Designing a minibinder against an SGNH/GDSL hydrolase

The chemical problem at this site is to cover exposed hydrophobic side chains while satisfying the polar and charged groups scattered among them, across a surface that is part helix and part loop. The target is an SGNH/GDSL hydrolase family protein from Paenibacillus, and the binder is a 94-residue minibinder. Structures and outcomes alike are computed here; none comes from an experiment.

Target sequence: MLGYAALGDSITYGLNASAADRAYHSRVVSMLAAKGVKAKRTVLARPGWTSADLAEALSVDPGRLRAASTVSVWIGGVDLIHAGVDALQGVGISVEARMHQYSRRLAAILQMIRTIGSFDVICCTQYNPYPNSPLAVQGVSMLNQEIQKQAERVGCRIAPVDQWFAGQEARLIDGYRSGTVEEVYRGITAVHPNEKGHAVIAAGLFPLVYAGMVRLQ

Starting binder: DDYRERVVRKMFRFIRKLRRRGAPPAVIRNAVKIFVYFAFFGGGDDDDFDDFLPVNYDDNRYVYSDFYRYFHADDDDYFSDDFDDFRYRYRRRR

Folding the sequences together gives this model.
Amino acid sequence: MLGYAALGDSITYGLNASAADRAYHSRVVSMLAAKGVKAKRTVLARPGWTSADLAEALSVDPGRLRAASTVSVWIGGVDLIHAGVDALQGVGISVEARMHQYSRRLAAILQMIRTIGSFDVICCTQYNPYPNSPLAVQGVSMLNQEIQKQAERVGCRIAPVDQWFAGQEARLIDGYRSGTVEEVYRGITAVHPNEKGHAVIAAGLFPLVYAGMVRLQ
Amino acid sequence: DDYRERVVRKMFRFIRKLRRRGAPPAVIRNAVKIFVYFAFFGGGDDDDFDDFLPVNYDDNRYVYSDFYRYFHADDDDYFSDDFDDFRYRYRRRR
């Protein structure tokens, strides 16, 4: 039996999905089954997790990954949100410096995964829920540069989720309105994919996961 | 919409008051985590505060209580006058 482990935050947890079986990782497993590949699904994710939270969860329970063959890592959006909140309050170190801190934590996560076992690892880039805000464009670009850097350094494959969502944000993000960060002050915090968004993520991830699992057989 | 906007603005003010009064860095980080969770990941239901936060619940329950009371207060002066006392309060477990 092969296994697919999805590591992440609220998006991986499936917050605001219509049902737990509609999240992207459930869809990937269903697509594998349709191709005759049976895979156990593991989810290690919680709403609001930063890279530090995921790293801690892995250190506490590394056995969570023992059944996995392929691991996808989707983390860092909350790290960027925290950096953005500090910036909006005129405090703290720069968003660039915060993304360098994130980069070190992502590197630690990837190293921990490689210490736990031999997995086919996929790092996901992040879509931008505020594409009409130059500051958010810059922040998400920095985040994705760090994801790409660490994935390449360790030899992980990249799922370019930001490219799948580019120009499609209004269609794929739950509650999307104007895509501006000023909406946060109005309580409009549409950052999660809707049903179509999860389907798009699954459609892009499936060939990567499938290719990895075919090689392991 | 109007309710979430009021809550988000009060949360920003609460964190700003913590910073101005010199609350310990750990308290400010936890308050920011609570804010981010509520604003981005919570449903706006008061009953959800304890269920999904990634912080140590026992160490943070007094922060939750202060947030809860501040969010529901109509008086901007609700929060404690002296955060040196606030810091001391969180060192002594209740």
């Amino acid at each position: 039996m092969l296994g697919y482990a999805a590591l992440g935050d609220s998006i991986t947890y499936g917050l605001n999905a219509s049902a737990a079986d509609r999240a992207y990782h459930s869809r990937v497993v269903s697509m594998l089954a349709a191709k005759g590949v049976k895979a156990k699904r593991t989810v290690l994710a919680r709403p609001g997790w930063t890279s530090a939270d995921l790293a801690e969860a892995l250190s506490v329970d590394p056995g969570r990954l023992r059944a996995a063959s392929t691991v996808s890592v989707w983390i860092g959006g909350v790290d960027l949100i925290h950096a953005g909140v500090d910036a909006l309050q005129g405090v703290g170190i720069s968003v660039e410096a915060r993304m360098h801190q994130y980069s070190r934590r992502l590197a630690a996560i990837l190293q921990m995964i490689r210490t736990i076992g031999s997995f086919d690892v996929i790092c996901c880039t992040q879509y931008n829920p505020y594409p009409n805000s130059p500051l958010a464009v810059q922040g998400v670009s920095m985040l994705n540069q760090e994801i790409q850097k660490q994935a390449e350094r360790v030899g992980c494959r990249i799922a370019p989720v930001d490219q799948w969502f580019a120009g499609q944000e209004a269609r794929l993000i739950d509650g999307y309105r104007s895509g501006t960060v000023e909406e946060v002050y109005r309580g409009i915090t549409a950052v999660h994919p809707n049903e179509k968004g999860h389907a798009v993520i699954a459609a892009g991830l499936f060939p990567l996961v499938y290719a990895g699992m075919v090689r392991l057989q | 919409d109007d309710y979430r906007e009021r809550v988000v603005r009060k949360m920003f003010r609460f964190i700003r008051k913590l910073r101005r009064r010199g609350a310990p860095p750990a308290v400010i980080r936890n308050a920011v985590k609570i804010f981010v969770y509520f604003a981005f990941f919570g449903g706006g239901d008061d009953d959800d505060f304890d269920d999904f936060l990634p912080v140590n619940y026992d160490d943070n329950r007094y922060v939750y209580s202060d947030f809860y009371r501040y969010f529901h207060a109509d008086d901007d002066d609700y929060f404690s006058d002296d955060f040196d006392d606030f810091r001391y309060r969180y060192r002594r477990r209740r």

At the outset, binder helix 1 runs from the target's Y185 and G187 toward its Q89. Helix 2 lies against target I81, H82 and V85, and the loop that follows places binder F41 among target S10, P47, G48, V78 and H192.

1. The first candidate is I28A/K33D; predicted target binding is preserved. Binder position 28, in helix 2, has no lasting contact as either residue. Binder K33 rests against target H82, which the shorter aspartate only grazes, so that packing appears dispensable. The starting design remains the running best.

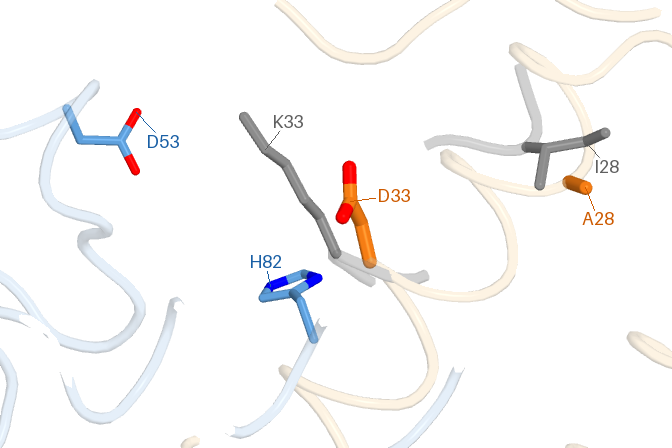
K33D and I28A near target D53 and H82, with old side chains in gray, new ones in orange and target residues in blue. Here and below, any dashes link polar atoms that lie close in one sampled model; the text follows the consensus of the predictions, so the two can differ.

2. With F12W/V32R introduced, the predicted affinity for the target rises. In helix 1, tryptophan keeps the phenylalanine's packing against target Q89 and Y185 and its backbone hydrogen bond to Q89, while the larger ring also reaches L88. In helix 2, valine meets only target V85, whereas arginine lies along H82, V85 and D86, hydrogen bonding to H82 and forming a salt bridge with D86. Broader packing and polar pairing plausibly outweigh the like charge of nearby target R98, though the two edits' contributions cannot be separated. Both are carried forward.

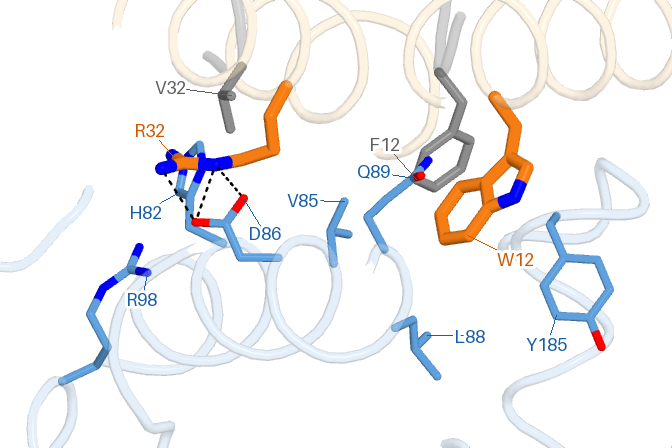
F12W and V32R with target H82, V85, D86, L88, Q89, R98 and Y185.

3. Computed for R32Y/F35I/F40V: far weaker binding to the target. The candidate cannot be placed reliably, so only the old contacts guide us. Tyrosine cannot reproduce the salt bridge from binder R32 to target D86. The other edits shrink two helix 2 side chains, F35 against target V85 and V184, and F40 against target I81, V184, T189 and V191. The combined loss probably undermines this helix's hold, and the edits are dropped.

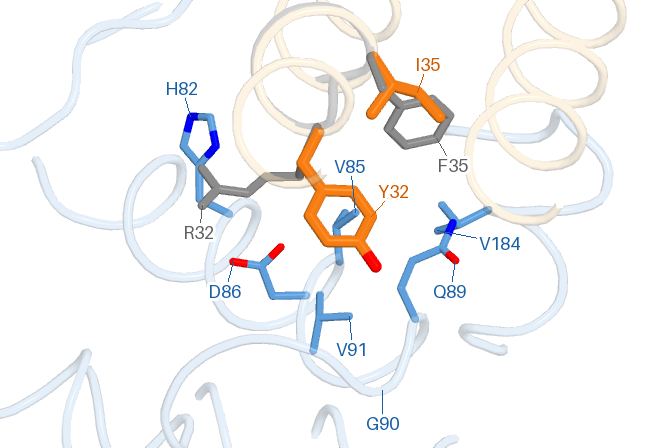
R32Y and F35I laid onto the earlier design's pose, near target H82, V85, D86 and V184.

4. The next candidate is F41A/Y68D; modelled target binding is enhanced. Alanine gives up most of the loop phenylalanine's packing, retaining target P47, but its backbone now hydrogen bonds to target S10. Binder position 68, in helix 4, stays out of contact. Along helix 1, E5, R9 and R16 pick up target I188, Y185 and Q89 respectively, while binder R19 loses a hydrogen bond to the target Q89 backbone and binder F35 leaves target V184. A smaller residue at 41 may let the binder settle differently, although the edit is not tested alone. Both edits join the running best.

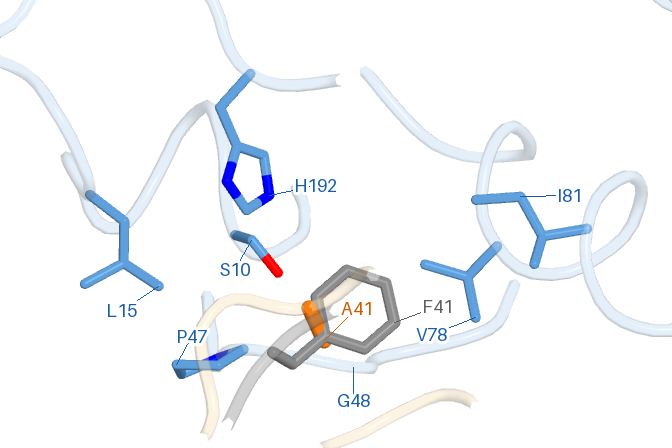
F41A among target S10, P47, G48, V78 and H192.

5. With R16H/A41M introduced, the predicted affinity falls. Histidine in helix 1 scarcely reaches target Q89, against which the arginine rests. Methionine in the loop touches target G48 as well as P47, but the backbone hydrogen bond to S10 disappears. That bond may be worth more than the added packing, even with binder F35 back against target V184. Neither edit is kept.

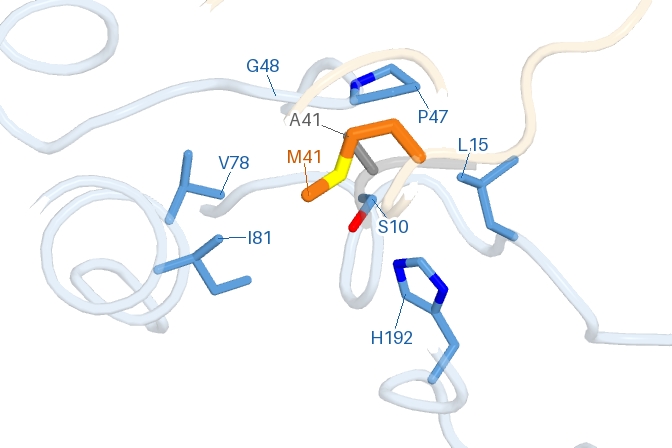
A41M with target S10, P47, G48 and H192.

6. Computed for R19S/A41G: weaker binding to the target. Serine in helix 1 forfeits the arginine's salt bridge with target D86, its hydrogen bond to Q89 and its packing against Q89 and V91. Glycine only skims the target around S10 and P47, and probably loosens the binder loop. Binder R16 also slips off target Q89. Either edit could account for the decline, and the running best stands.

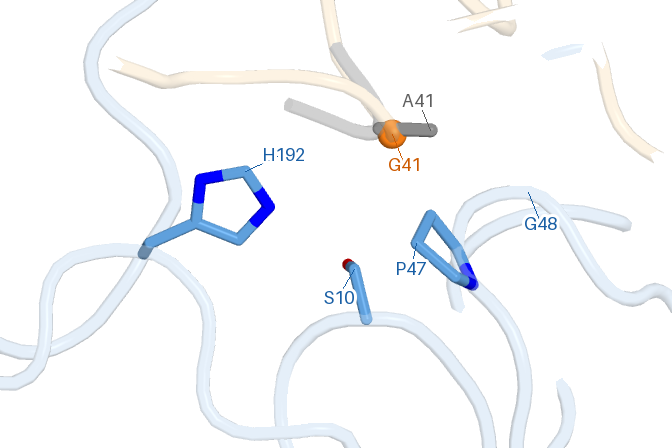
A41G beside target S10, P47, G48 and H192.

7. For candidate F35M/Y37K, predicted target binding is greatly diminished. Both edits remove rings from helix 2. Methionine hardly meets target V85, and lysine trades the tyrosine's packing against target P47 for a salt bridge with D53 and a hydrogen bond to the G48 backbone. Helix 1 gains hydrogen bonds to the target backbone, but its E5, R9 and W12 lose contact with target I188, Y185 and L88. The new polar bonds, which must compete with water, seem a poor exchange for the lost packing. The candidate is set aside.

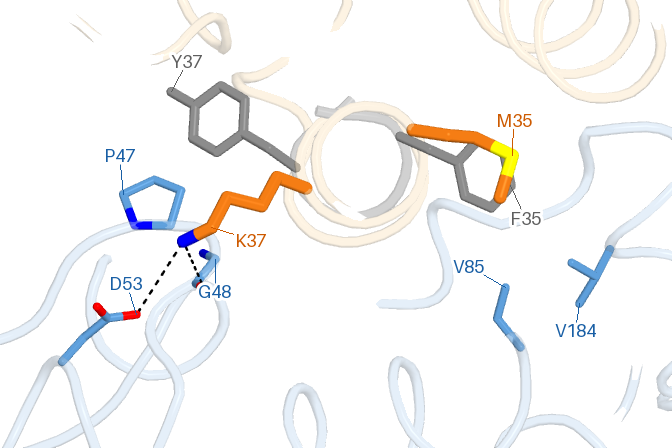
Y37K and F35M with target P47, G48, D53, V85 and V184.

8. With I15L/R16A/Y90W introduced, the computed affinity rises. In helix 1, leucine lies against target Q89 just as isoleucine does, while alanine at 16 all but loses that residue. Binder position 90, in helix 5, has no persistent contact before or after. The contacts do not explain this gain. All three edits are carried forward.

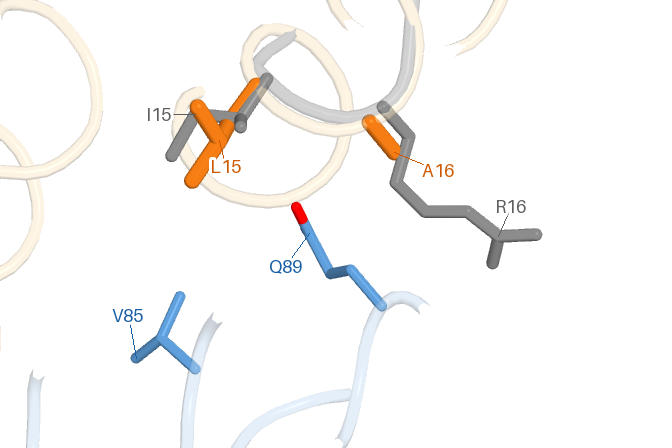
I15L and R16A near target V85 and Q89.

9. Computed for R4F/W12V: far weaker binding to the target. No dependable arrangement of the complex emerges. In the running best, binder R4 hydrogen bonds to target T189, which a phenyl ring cannot do, and binder W12 spans target V85, L88, Q89, V184 and Y185, too broad a surface for valine. Helix 1 probably loses two supports at once. Both edits are discarded.

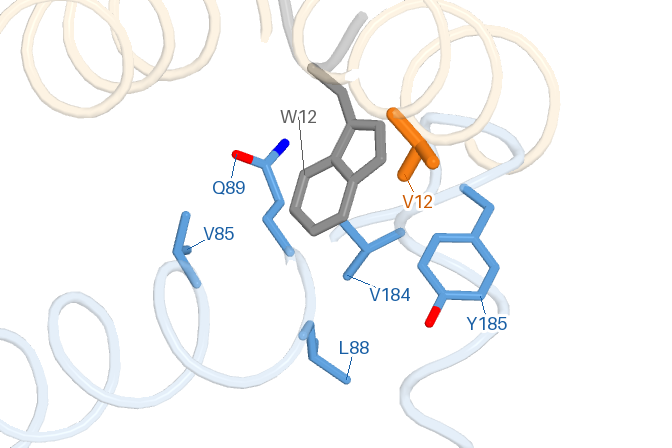
W12V laid onto the earlier design's pose, with target V85, L88, Q89, V184 and Y185.

10. The candidate is F35Y/F83L; expected target binding is preserved. Tyrosine keeps an aromatic ring against target V85, which suggests there is room for its hydroxyl. Binder position 83, in helix 5, is off the interface. The hydrogen bond from binder R4 to target T189 disappears without evident cost. The running best is unchanged.

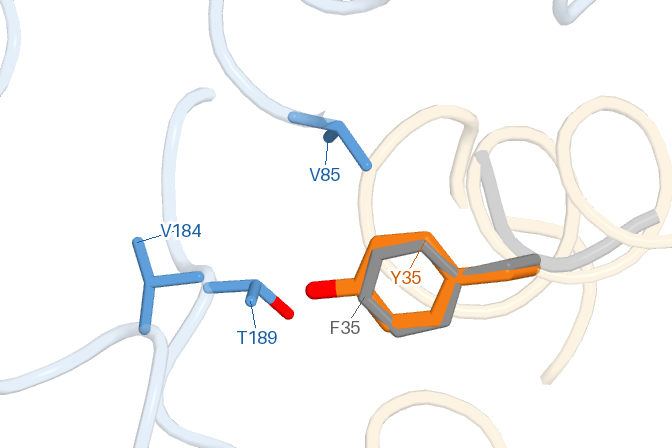
F35Y beside target V85, V184 and T189.

11. With F71Y/R87F introduced, the predicted affinity holds steady. These binder positions lie in helices 4 and 5, and neither engages the target consistently before or after. That probably explains why adding a hydroxyl and removing a charge matter so little. Neither edit is retained.

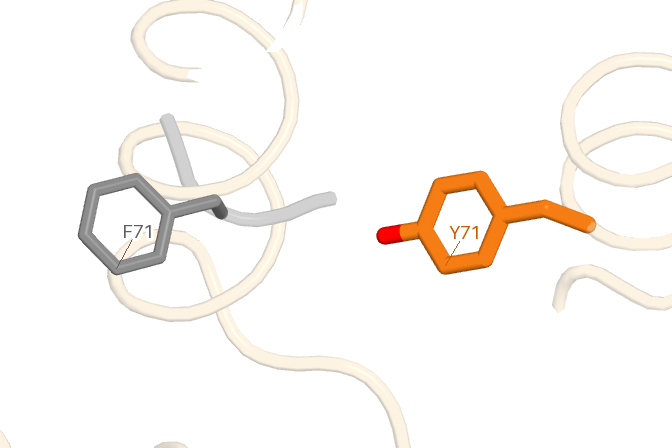
F71Y with the old binder laid onto the new pose and no target residue close enough to draw.

12. Computed for W12L/A41W: far weaker binding to the target. Leucine retains only target Y185 from the broad patch under binder W12. The new loop tryptophan hydrogen bonds to target S10 and H192 and packs widely, reaching target L15, P47, G48 and V78. However, the binder shifts, and its E5 loses a salt bridge with target R177 along with packing against G187 and I188. Lost coverage at 12, bulk at 41, or both may cause the move; rich contacts at one residue need not help the whole interface. The running best stands.

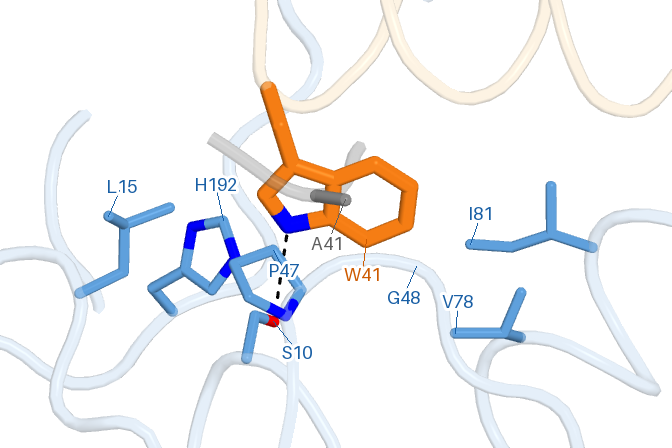
A41W among target S10, L15, P47, G48, V78 and H192.

13. For candidate V8I/A16Y, modelled target binding is preserved. Both edits enlarge helix 1 side chains. Isoleucine keeps target G187 and adds T189, and tyrosine restores packing against target Q89. These extra contacts appear to contribute little, and the edits are not carried forward.

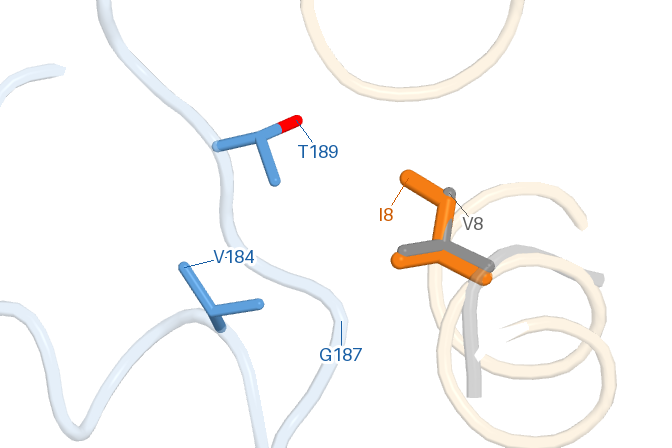
V8I near target V184, G187 and T189.

14. With K33D/D45S/P54V introduced, the expected affinity holds steady. Aspartate replaces the lysine's packing against target H82 with a hydrogen bond, while neighbouring binder R32 stops packing against target V85 and D86. Binder loop positions 45 and 54 remain without stable contacts. The gain and losses may cancel, and as in the first candidate, position 33 seems to tolerate either charge. The running best stays as it is.

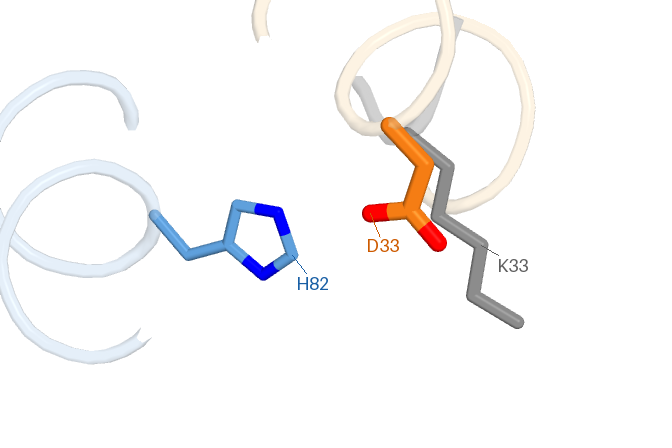
K33D beside target H82.

15. Computed for R20K/V27M/F35Y: essentially unaltered binding to the target. Binder positions 20 and 27, in helices 1 and 2, have no regular target partner either way. Tyrosine again covers target V85, binder R4 again loses its hydrogen bond to target T189, and binder F52 now meets target P47. This supports the inference that either ring serves at 35. The edits are not kept.

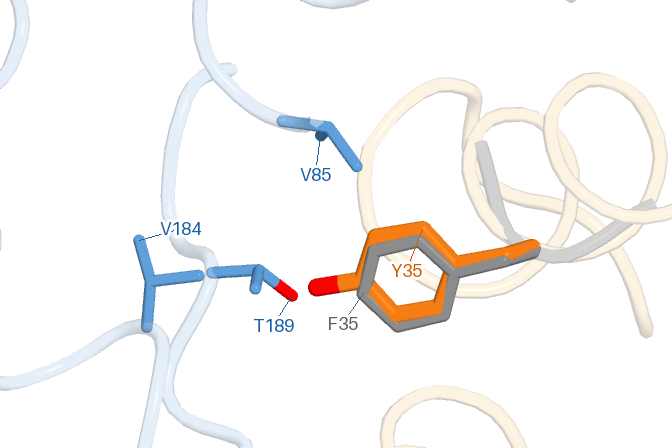
F35Y with target V85, V184 and T189.

The overall best is candidate 8, which carries F12W/I15L/R16A/V32R/F41A/Y68D/Y90W. It is predicted to bind far better than the starting design, and its interface is modelled with confidence.

Final binder: DDYRERVVRKMWRFLAKLRRRGAPPAVIRNARKIFVYFAFAGGGDDDDFDDFLPVNYDDNRYVYSDFDRYFHADDDDYFSDDFDDFRYRWRRRR

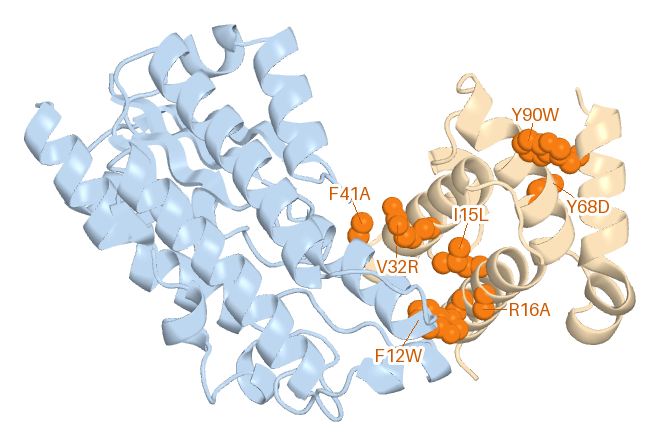
The whole final complex, with the target in pale blue, the binder in pale orange and side chains that differ from the start as orange spheres.

Because every candidate combines edits, the preferences at single positions remain inferences. On binder helix 1, the predictions favor a large aromatic at 12, tryptophan in particular, to bridge the target's V85 to Q89 stretch and its V184 and Y185. Around it, binder R19 pairs with target D86, binder E5 pairs with target R177, and binder R9 lies against target Y185 and R186. On helix 2, they favor arginine at 32, facing target H82 and D86, and retained aromatics: phenylalanine or tyrosine at 35 against target V85, Y37 against target P47, and F40 on the patch around target I81 and V191. At binder loop position 41 they favor alanine, whose backbone hydrogen bonds to target S10.

The predictions argue against shrinking binder W12, stripping the helix 2 rings, removing the arginines that face target D86, or putting glycine or a bulky side chain at 41. Binder positions 8, 16 and 33 appear more forgiving, and an added contact is no guarantee of tighter predicted binding.